# Shaping a minibinder for a lipid-transfer protein

The target is a non-specific lipid-transfer protein from the Solanaceae.

Target sequence: MAISRKLVKPLSLLLLYMVLLAESPPRAEAAITCSTVVNSLIPCLSYVMNGGKVPPTCCQGIKSLYGAAKTAADRRSVCSCLKTAASSVSGINFKNAAALPGKCGVKNIPFKISPKADCSKVK

Starting minibinder: SKEEFAQLIFEINLIVARYRLKKKFPDISEEELEEKMLEIVQKLEPIKEEIVKEEDDEEKIQAKLKKAFDEQMKKELN

Structure prediction before any mutation:
């Protein structure tokens, strides 16, 4: 069902958005969410679209996701999210994306920013 | 569900849209950025709902949502 946005003030939407972020902590055993994956890697976006320097926060995000993905199921979830994101966002240079782990010194990352990733092979 | 898939695509593109607006307009205030984000949501939410009603194929939903976001971002980034 569509929500009529003509009836909602910008402040009300901002407040709702902030409350949703603040009041939806994961349960202790919750899986890694795709929102967390995308937000962690958004600093990489300038590099994967335009090339140039890899921001340090991009590499930190990659390392943080790698450390947070503790089970094979977690790593497959990250893979699936990145596959979906890579397919959904225009302007990604996949040659730059493929070079990114090496530039961050993390060659054994089990997931890629690629619309063609085979997430069933992720251990 | 196709509704959950469409919402995921929508949210991914919103996160990216926010980043692109900040990059294009580096001096934008947080208030102005949130206003632009609200406009994007208000315009695209009904389009998302219509796409979900019309399509059962996730690949088609994804392609249509991607197109809708691309068109909106052209307006916002010009």
């Amino acid at each position: 069902m569509a929500i009529s946005r003509k009836l909602v003030k910008p402040l009300s939407l901002l407040l709702l958005y902030m409350v949703l972020l603040a009041e939806s902590p994961p349960r202790a055993e919750a899986a890694i969410t795709c929102s967390t994956v995308v937000n962690s890697l958004i600093p990489c976006l300038s590099y994967v679209m335009n090339g140039g320097k890899v921001p340090p926060t991009c590499c930190q995000g990659i390392k943080s996701l790698y450390g947070a993905a503790k089970t094979a199921a977690d790593r497959r979830s990250v893979c699936s999210c990145l596959k979906t994101a890579a397919s959904s966002v225009s302007g990604i240079n996949f040659k730059n994306a493929a070079a990114l782990p090496g530039k961050c010194g993390v060659k054994n990352i089990p997931f890629k920013i690629s619309p063609k990733a085979d997430c069933s092979k992720v251990k | 569900s196709k509704e959950e898939f469409a919402q995921l695509i929508f949210e991914i593109n919103l996160i990216v849209a926010r980043y692109r607006l900040k990059k294009k307009f580096p001096d934008i205030s947080e208030e102005e950025l949130e206003e632009k984000m609200l406009e994007i949501v208000q315009k695209l939410e009904p389009i998302k709902e219509e796409i979900v009603k019309e399509e059962d194929d996730e690949e088609k939903i994804q392609a249509k949502l991607k197109k809708a976001f691309d068109e909106q971002m052209k307006k916002e980034l010009n």

All structures and binding effects described here are computed predictions, not measurements.

## Helix 1 and its neighbour, helix 2

What does Y19M, on the binder's helix 1, do to the starting design?

Result: The swap is predicted to be neutral, so the starting design remains the reference, the best design so far. Y19 rests against target I42 and L45, while methionine lies against L45, S46 and M49 in a shifted pose. Other contacts along the helix come and go, suggesting an even trade between two mostly hydrophobic arrangements.

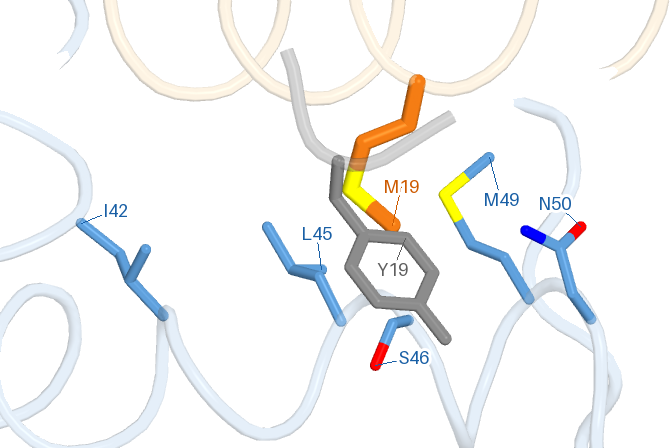
Y19M, with the old side chain in gray, the new one in orange and target I42, L45, S46, M49 and N50 in blue. Each close-up shows one of several predicted models, with close polar atoms joined by dashes; the discussion ignores those that don't recur across predictions.

Does it matter if E45L replaces a charge on binder helix 2 with a hydrophobic side chain?

Result: The modelled interaction is about as strong as before, and the swap is not kept. Neither glutamate nor leucine makes lasting contact with the target from here.

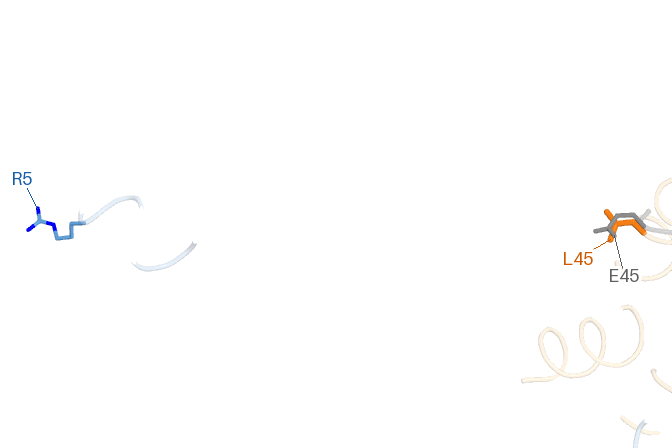
E45L on the binder, shown with target R5.

What happens when L8F puts an aromatic ring on helix 1?

Result: This variant is a better predicted binder and becomes the reference. Leucine touches target C34, whereas phenylalanine also reaches V38 and T84. Farther along, binder V16 and Y19 pick up target M49, although Y19 loses target I42 and binder I15 loses target V38 and N39. The broad ring probably covers a largely nonpolar patch that leucine fills only partly.

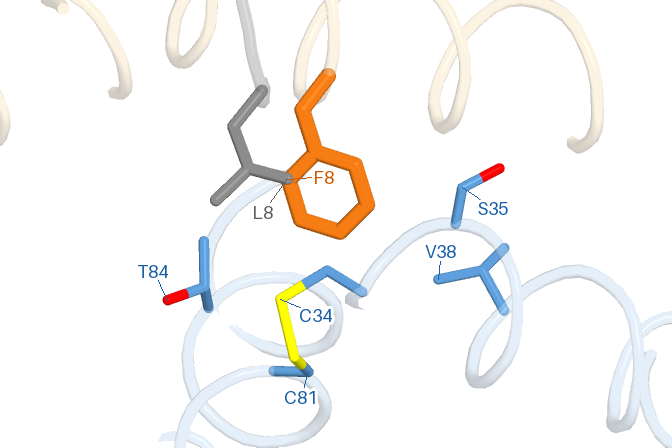
L8F among target C34, S35, V38, C81 and T84.

One turn along the helix, how does I12Y fare?

Result: The modelled interaction gets much weaker, and I12 stays. Isoleucine sits against target V38, A85 and V89. Tyrosine keeps these, adds I42 and S88, and forms a hydrogen bond to the A85 backbone. However, binder F8 loses target T84, and binder Y19 loses its hydrogen bond to target N50. The ring may be too bulky for this central site, gaining its own contacts at the expense of others.

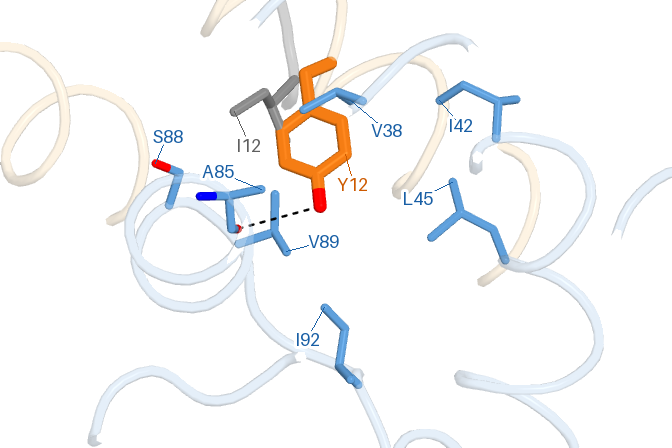
I12Y with target residues including V38, I42, A85, S88 and V89.

What about I9L, which keeps the side chain's size but moves its branch point?

Result: The swap is predicted to be deleterious and is dropped. Binder I9 fits against target S88, while leucine only grazes T84 and S88. Since both side chains are hydrophobic, shape is the likely cause: branching next to the backbone seems to give the closer fit.

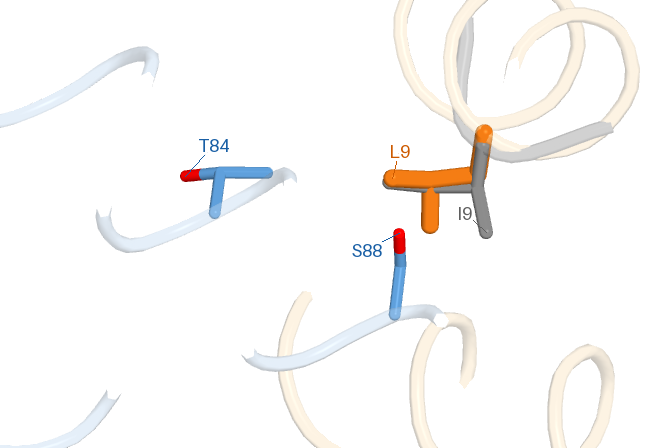
I9L near target T84 and S88, with the old binder overlaid on the new pose.

How does the design respond to F5L, near the start of helix 1?

Result: The modelled interaction gets stronger, and L5 joins F8 in the new reference. Phenylalanine leans on target T84, which leucine only brushes, and binder K66 loses contact with target V89. These lighter contacts do not explain the gain.

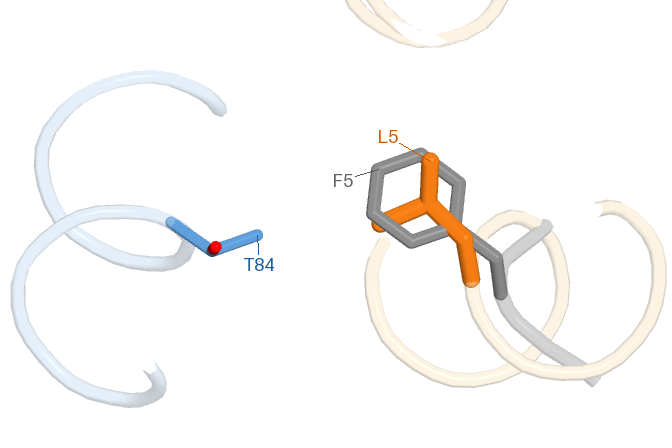
F5L beside target T84.

Back on helix 2, what does reversing the charge with E45K do?

Result: Predicted binding is essentially unchanged, and the reference keeps E45. Lysine, like glutamate and leucine, finds no stable partner on the target, as expected for a position outside the interface.

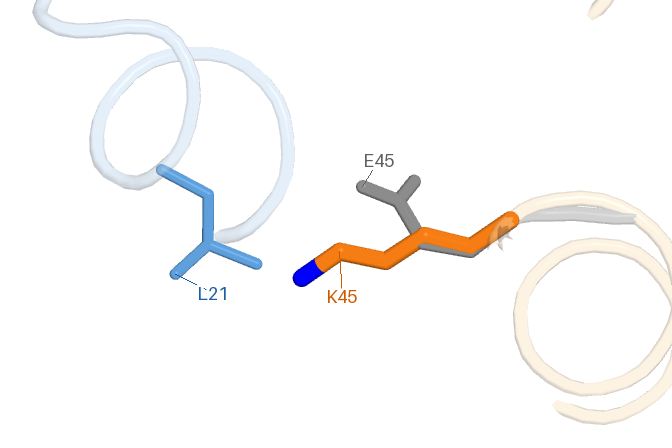
E45K with target L21, the old binder superimposed on the new pose.

## Polar contacts and the edges of the interface

What happens when F8I, N13F, Y19E and Q62A are made together?

Result: The variant is a far poorer predicted binder and is set aside. In the reference, binder F8 covers target C34, V38 and T84, binder N13 and Q62 hydrogen-bond to target S88, and binder Y19 bonds to target N50. The variant cannot be placed reliably on the target, so its contacts are unknown and no single swap can be blamed.

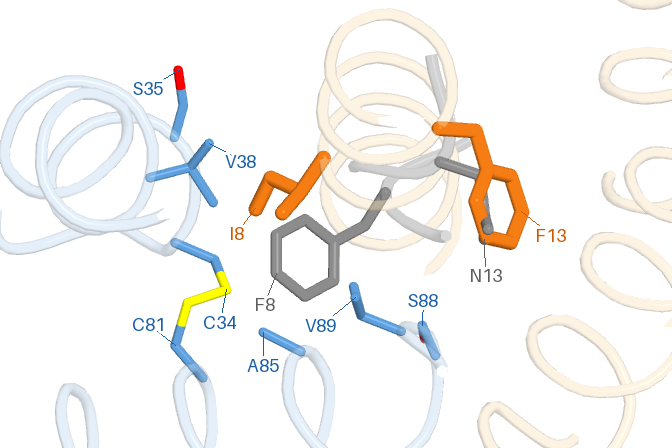
F8I and N13F with target C34, S35, V38, C81, A85, S88 and V89.

Does removing a charge from helix 1 with E11Q make a difference?

Result: The swap is predicted to be neutral, so E11 remains. The glutamate has no consistent contact in this reference, and glutamine only skims target S35. The charge seems to matter little here.

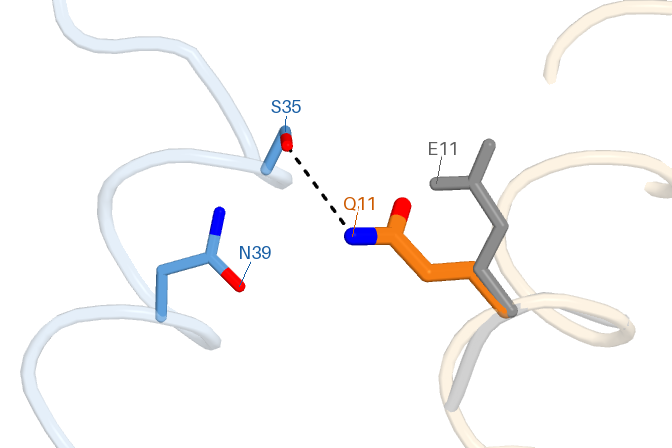
E11Q near target S35 and N39, with the old binder laid over the new pose.

How do I9V, N13H, R20I and K66R work as a set?

Result: The modelled interaction gets far weaker, and none is kept. Binder V9 has only slight contact with target T84 and S88, although H13 preserves the hydrogen bond to the S88 backbone. Binder I20 loses target M49. Binder R66 exchanges contact with target S88 and S90 for a bond to the S87 backbone, while binder Q62 loses its bond to S88. A looser fit around these serines may contribute, but the swaps cannot be separated.

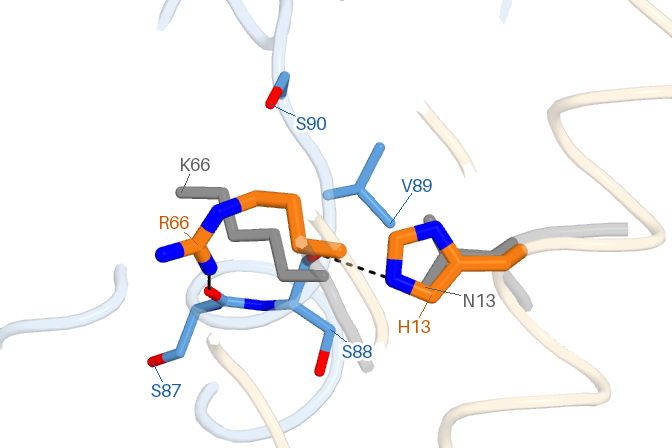
K66R and N13H with target S87, S88, V89 and S90.

What does D27N do in the binder loop after helix 1?

Result: Predicted binding holds level, and the reference stands. Neither aspartate nor asparagine settles against the target, so there is probably little for this swap to change.

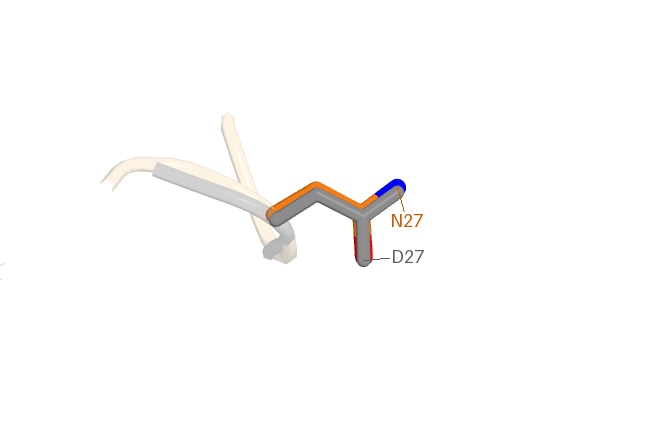
D27N, with no target residue close enough to be drawn.

What if Y19D puts a short, acidic side chain on helix 1?

Result: The swap is predicted to be strongly deleterious, and Y19 stays. Tyrosine spans target L45, S46 and M49 and hydrogen-bonds to N50, while aspartate retains only L45. Methionine's neutral result in the starting design suggests that this patch needs reach and nonpolar surface more than a ring as such. Aspartate offers neither, and its charge is costly to shield from water.

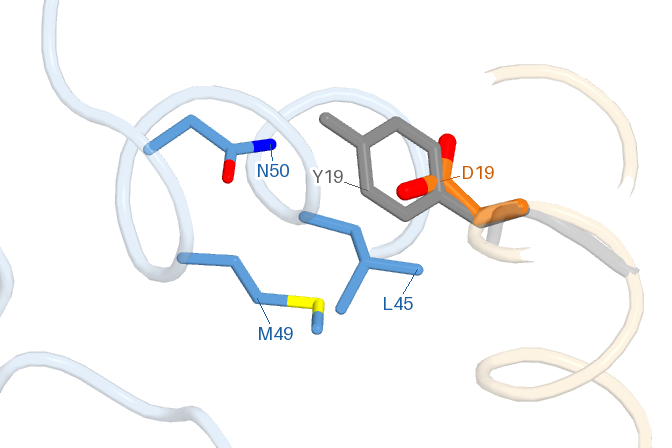
Y19D with target L45, M49 and N50, the old binder overlaid on the new pose.

## The contact faces of helices 1 and 3

With L5 in place, what is the effect of F8L, which restores the original leucine?

Result: The variant is a much poorer predicted binder, so F8 is retained. Leucine keeps target C34 and T84 but loses V38, and the binder shifts. Despite some new contacts, binder I12, I15 and V16 lose target V89, I42 and L45, respectively. Together with L8F, this suggests that the ring helps seat the whole helix.

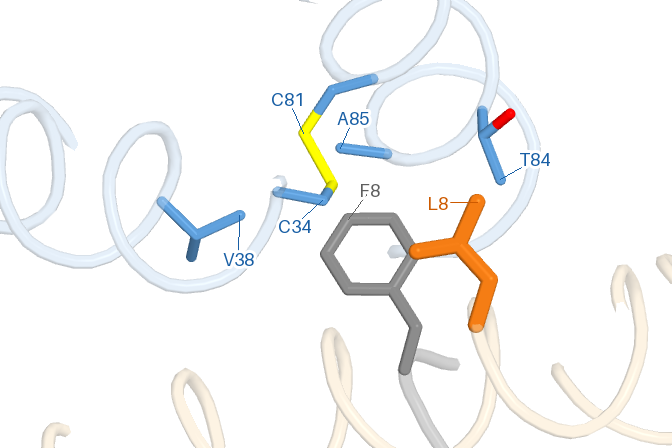
F8L among target C34, V38, C81, T84 and A85.

And if F8L comes with Q62M, K66Q and D70R on helix 3?

Result: The modelled interaction is weaker than in the reference, and the set is dropped. Binder L8 again misses target V38, and the pose moves. Binder M62 keeps target S87 but loses S88, binder Q66 adds a hydrogen bond to the target's V89 backbone, and binder R70 maintains a bond to target S90. The loss is smaller than with F8L alone, so the helix 3 swaps may compensate partly as a group.

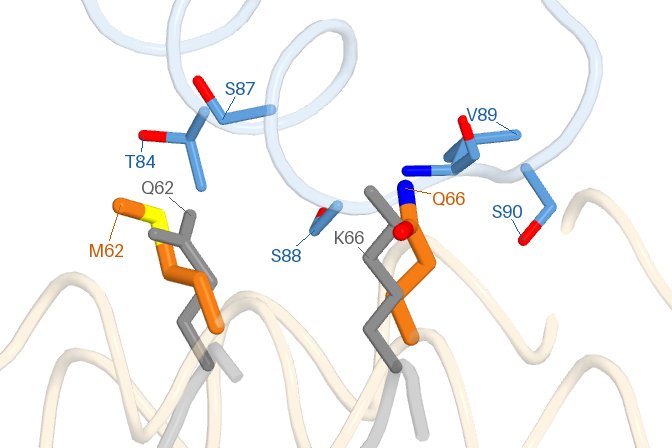
K66Q and Q62M with target T84, S87, S88, V89 and S90.

How does a small polar ring, introduced by L5H, compare with leucine?

Result: The two are about equal in predicted binding, and L5 stays. Both make only glancing contact with target T84. Elsewhere, binder K66 gains target V89 while binder I12 loses target V38. Position 5 appears to accept either polarity in a side chain smaller than phenylalanine.

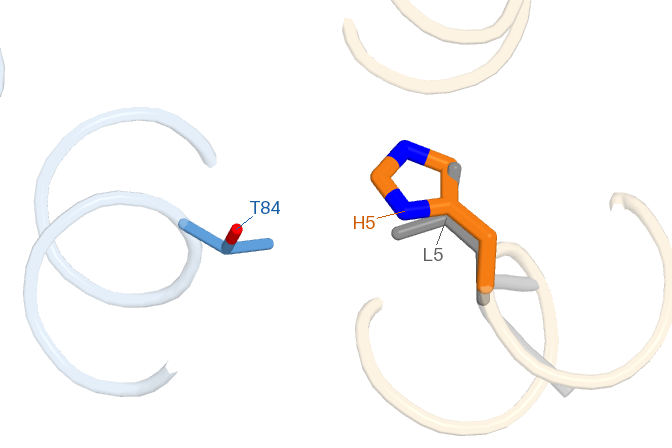
L5H beside target T84.

What follows when K66Y brings an aromatic side chain to helix 3?

Result: The modelled interaction gets much weaker, and K66 is kept. Lysine lies along target S88 and S90, and tyrosine touches V89 as well. However, the binder moves, its Q62 loses packing against target S88, and its D70 loses the hydrogen bond to target S90. A rigid ring may fit here less easily than a flexible chain.

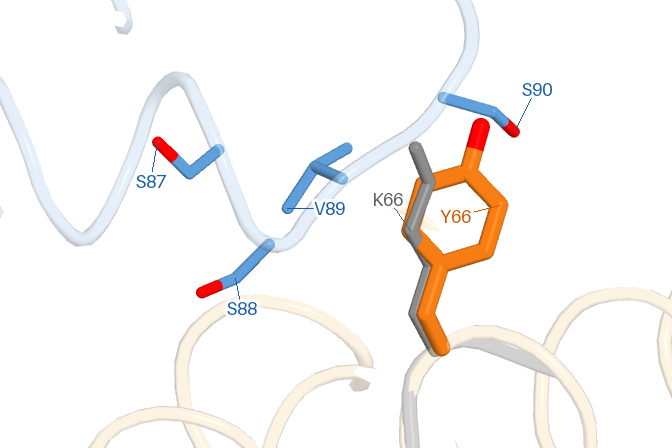
K66Y with target S87, S88, V89 and S90, the old binder superimposed on the new pose.

What comes of combining I9Y, N13Y, K23L and Q62S?

Result: The combination is predicted to be strongly deleterious and is discarded. In the reference, binder I9, N13 and Q62 all meet target S88, while binder K23 touches target N50. No dependable arrangement emerges for the variant. Two tyrosines could crowd S88, but there are no reliable contacts to confirm that.

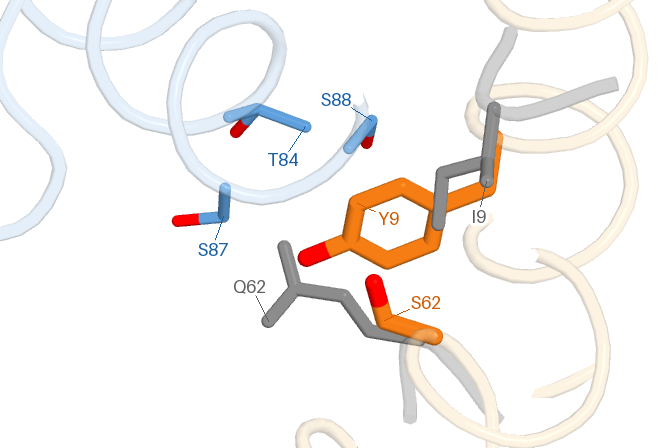
Q62S and I9Y with target T84, S87 and S88.

What comes of making I12V, R20K, K23Q and Q62I together?

Result: The variant is a better predicted binder, and all four swaps enter the reference. Binder V12 keeps target V38, A85 and V89 with less bulk. Binder K20 retains target M49 and adds a hydrogen bond to the S90 backbone, while binder Q23 only brushes target N50. Binder I62 stays against target S87 and S88 without glutamine's hydrogen bond.

Binder F8 now also reaches target C81 and A85, and binder K66 gains target V89, though binder V16 loses target L45. The smaller valine may let the ring settle closer, but no variant isolates any of these swaps.

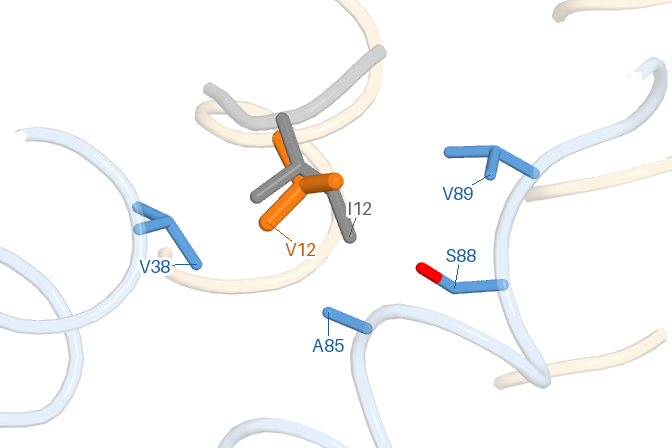
I12V with target V38, A85, S88 and V89.

## The whole interface

That variant is the best overall, carrying F5L, L8F, I12V, R20K, K23Q and Q62I. It is a far better predicted binder than the starting design, and its interface is modelled with confidence.

Final minibinder: SKEELAQFIFEVNLIVARYKLKQKFPDISEEELEEKMLEIVQKLEPIKEEIVKEEDDEEKIIAKLKKAFDEQMKKELN

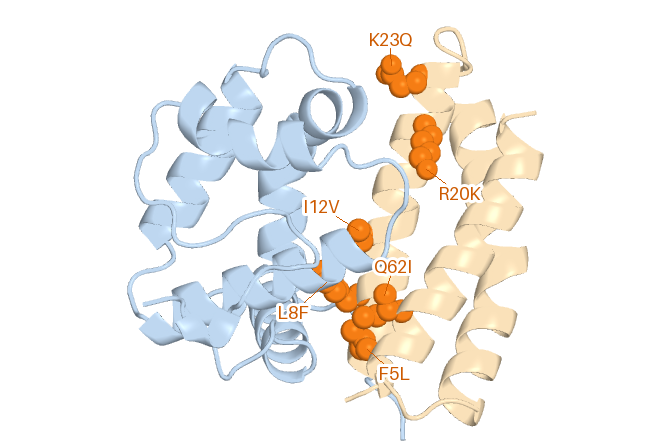
The final complex, with the target in pale blue, the binder in pale orange and the side chains that differ from the start as orange spheres.

The predictions favor a hydrophobic stripe along binder helix 1, with each side chain sized to its site. The clearest preference is for phenylalanine at position 8, against target C34, V38, C81, T84 and A85. Position 12 suits a compact isoleucine or valine, and position 9 prefers isoleucine to leucine. Position 19 calls for a long, largely nonpolar side chain such as tyrosine over target L45 and M49. Binder I15 and V16 complete the stripe, though neither is varied.

Around target residues 87 to 90, the favored design combines close packing from binder I62 and K66 with hydrogen bonds from binder N13, K20 and D70. Most of these positions change only in groups, so their individual needs are less certain. The swaps at binder positions 11, 27 and 45 make little predicted difference.

On the binder, the predictions argue against phenylalanine at 5, leucine at 8 or 9, tyrosine at 12 or 66, and aspartate at 19. They favor side chains that fill their own site while leaving neighbouring contacts well seated.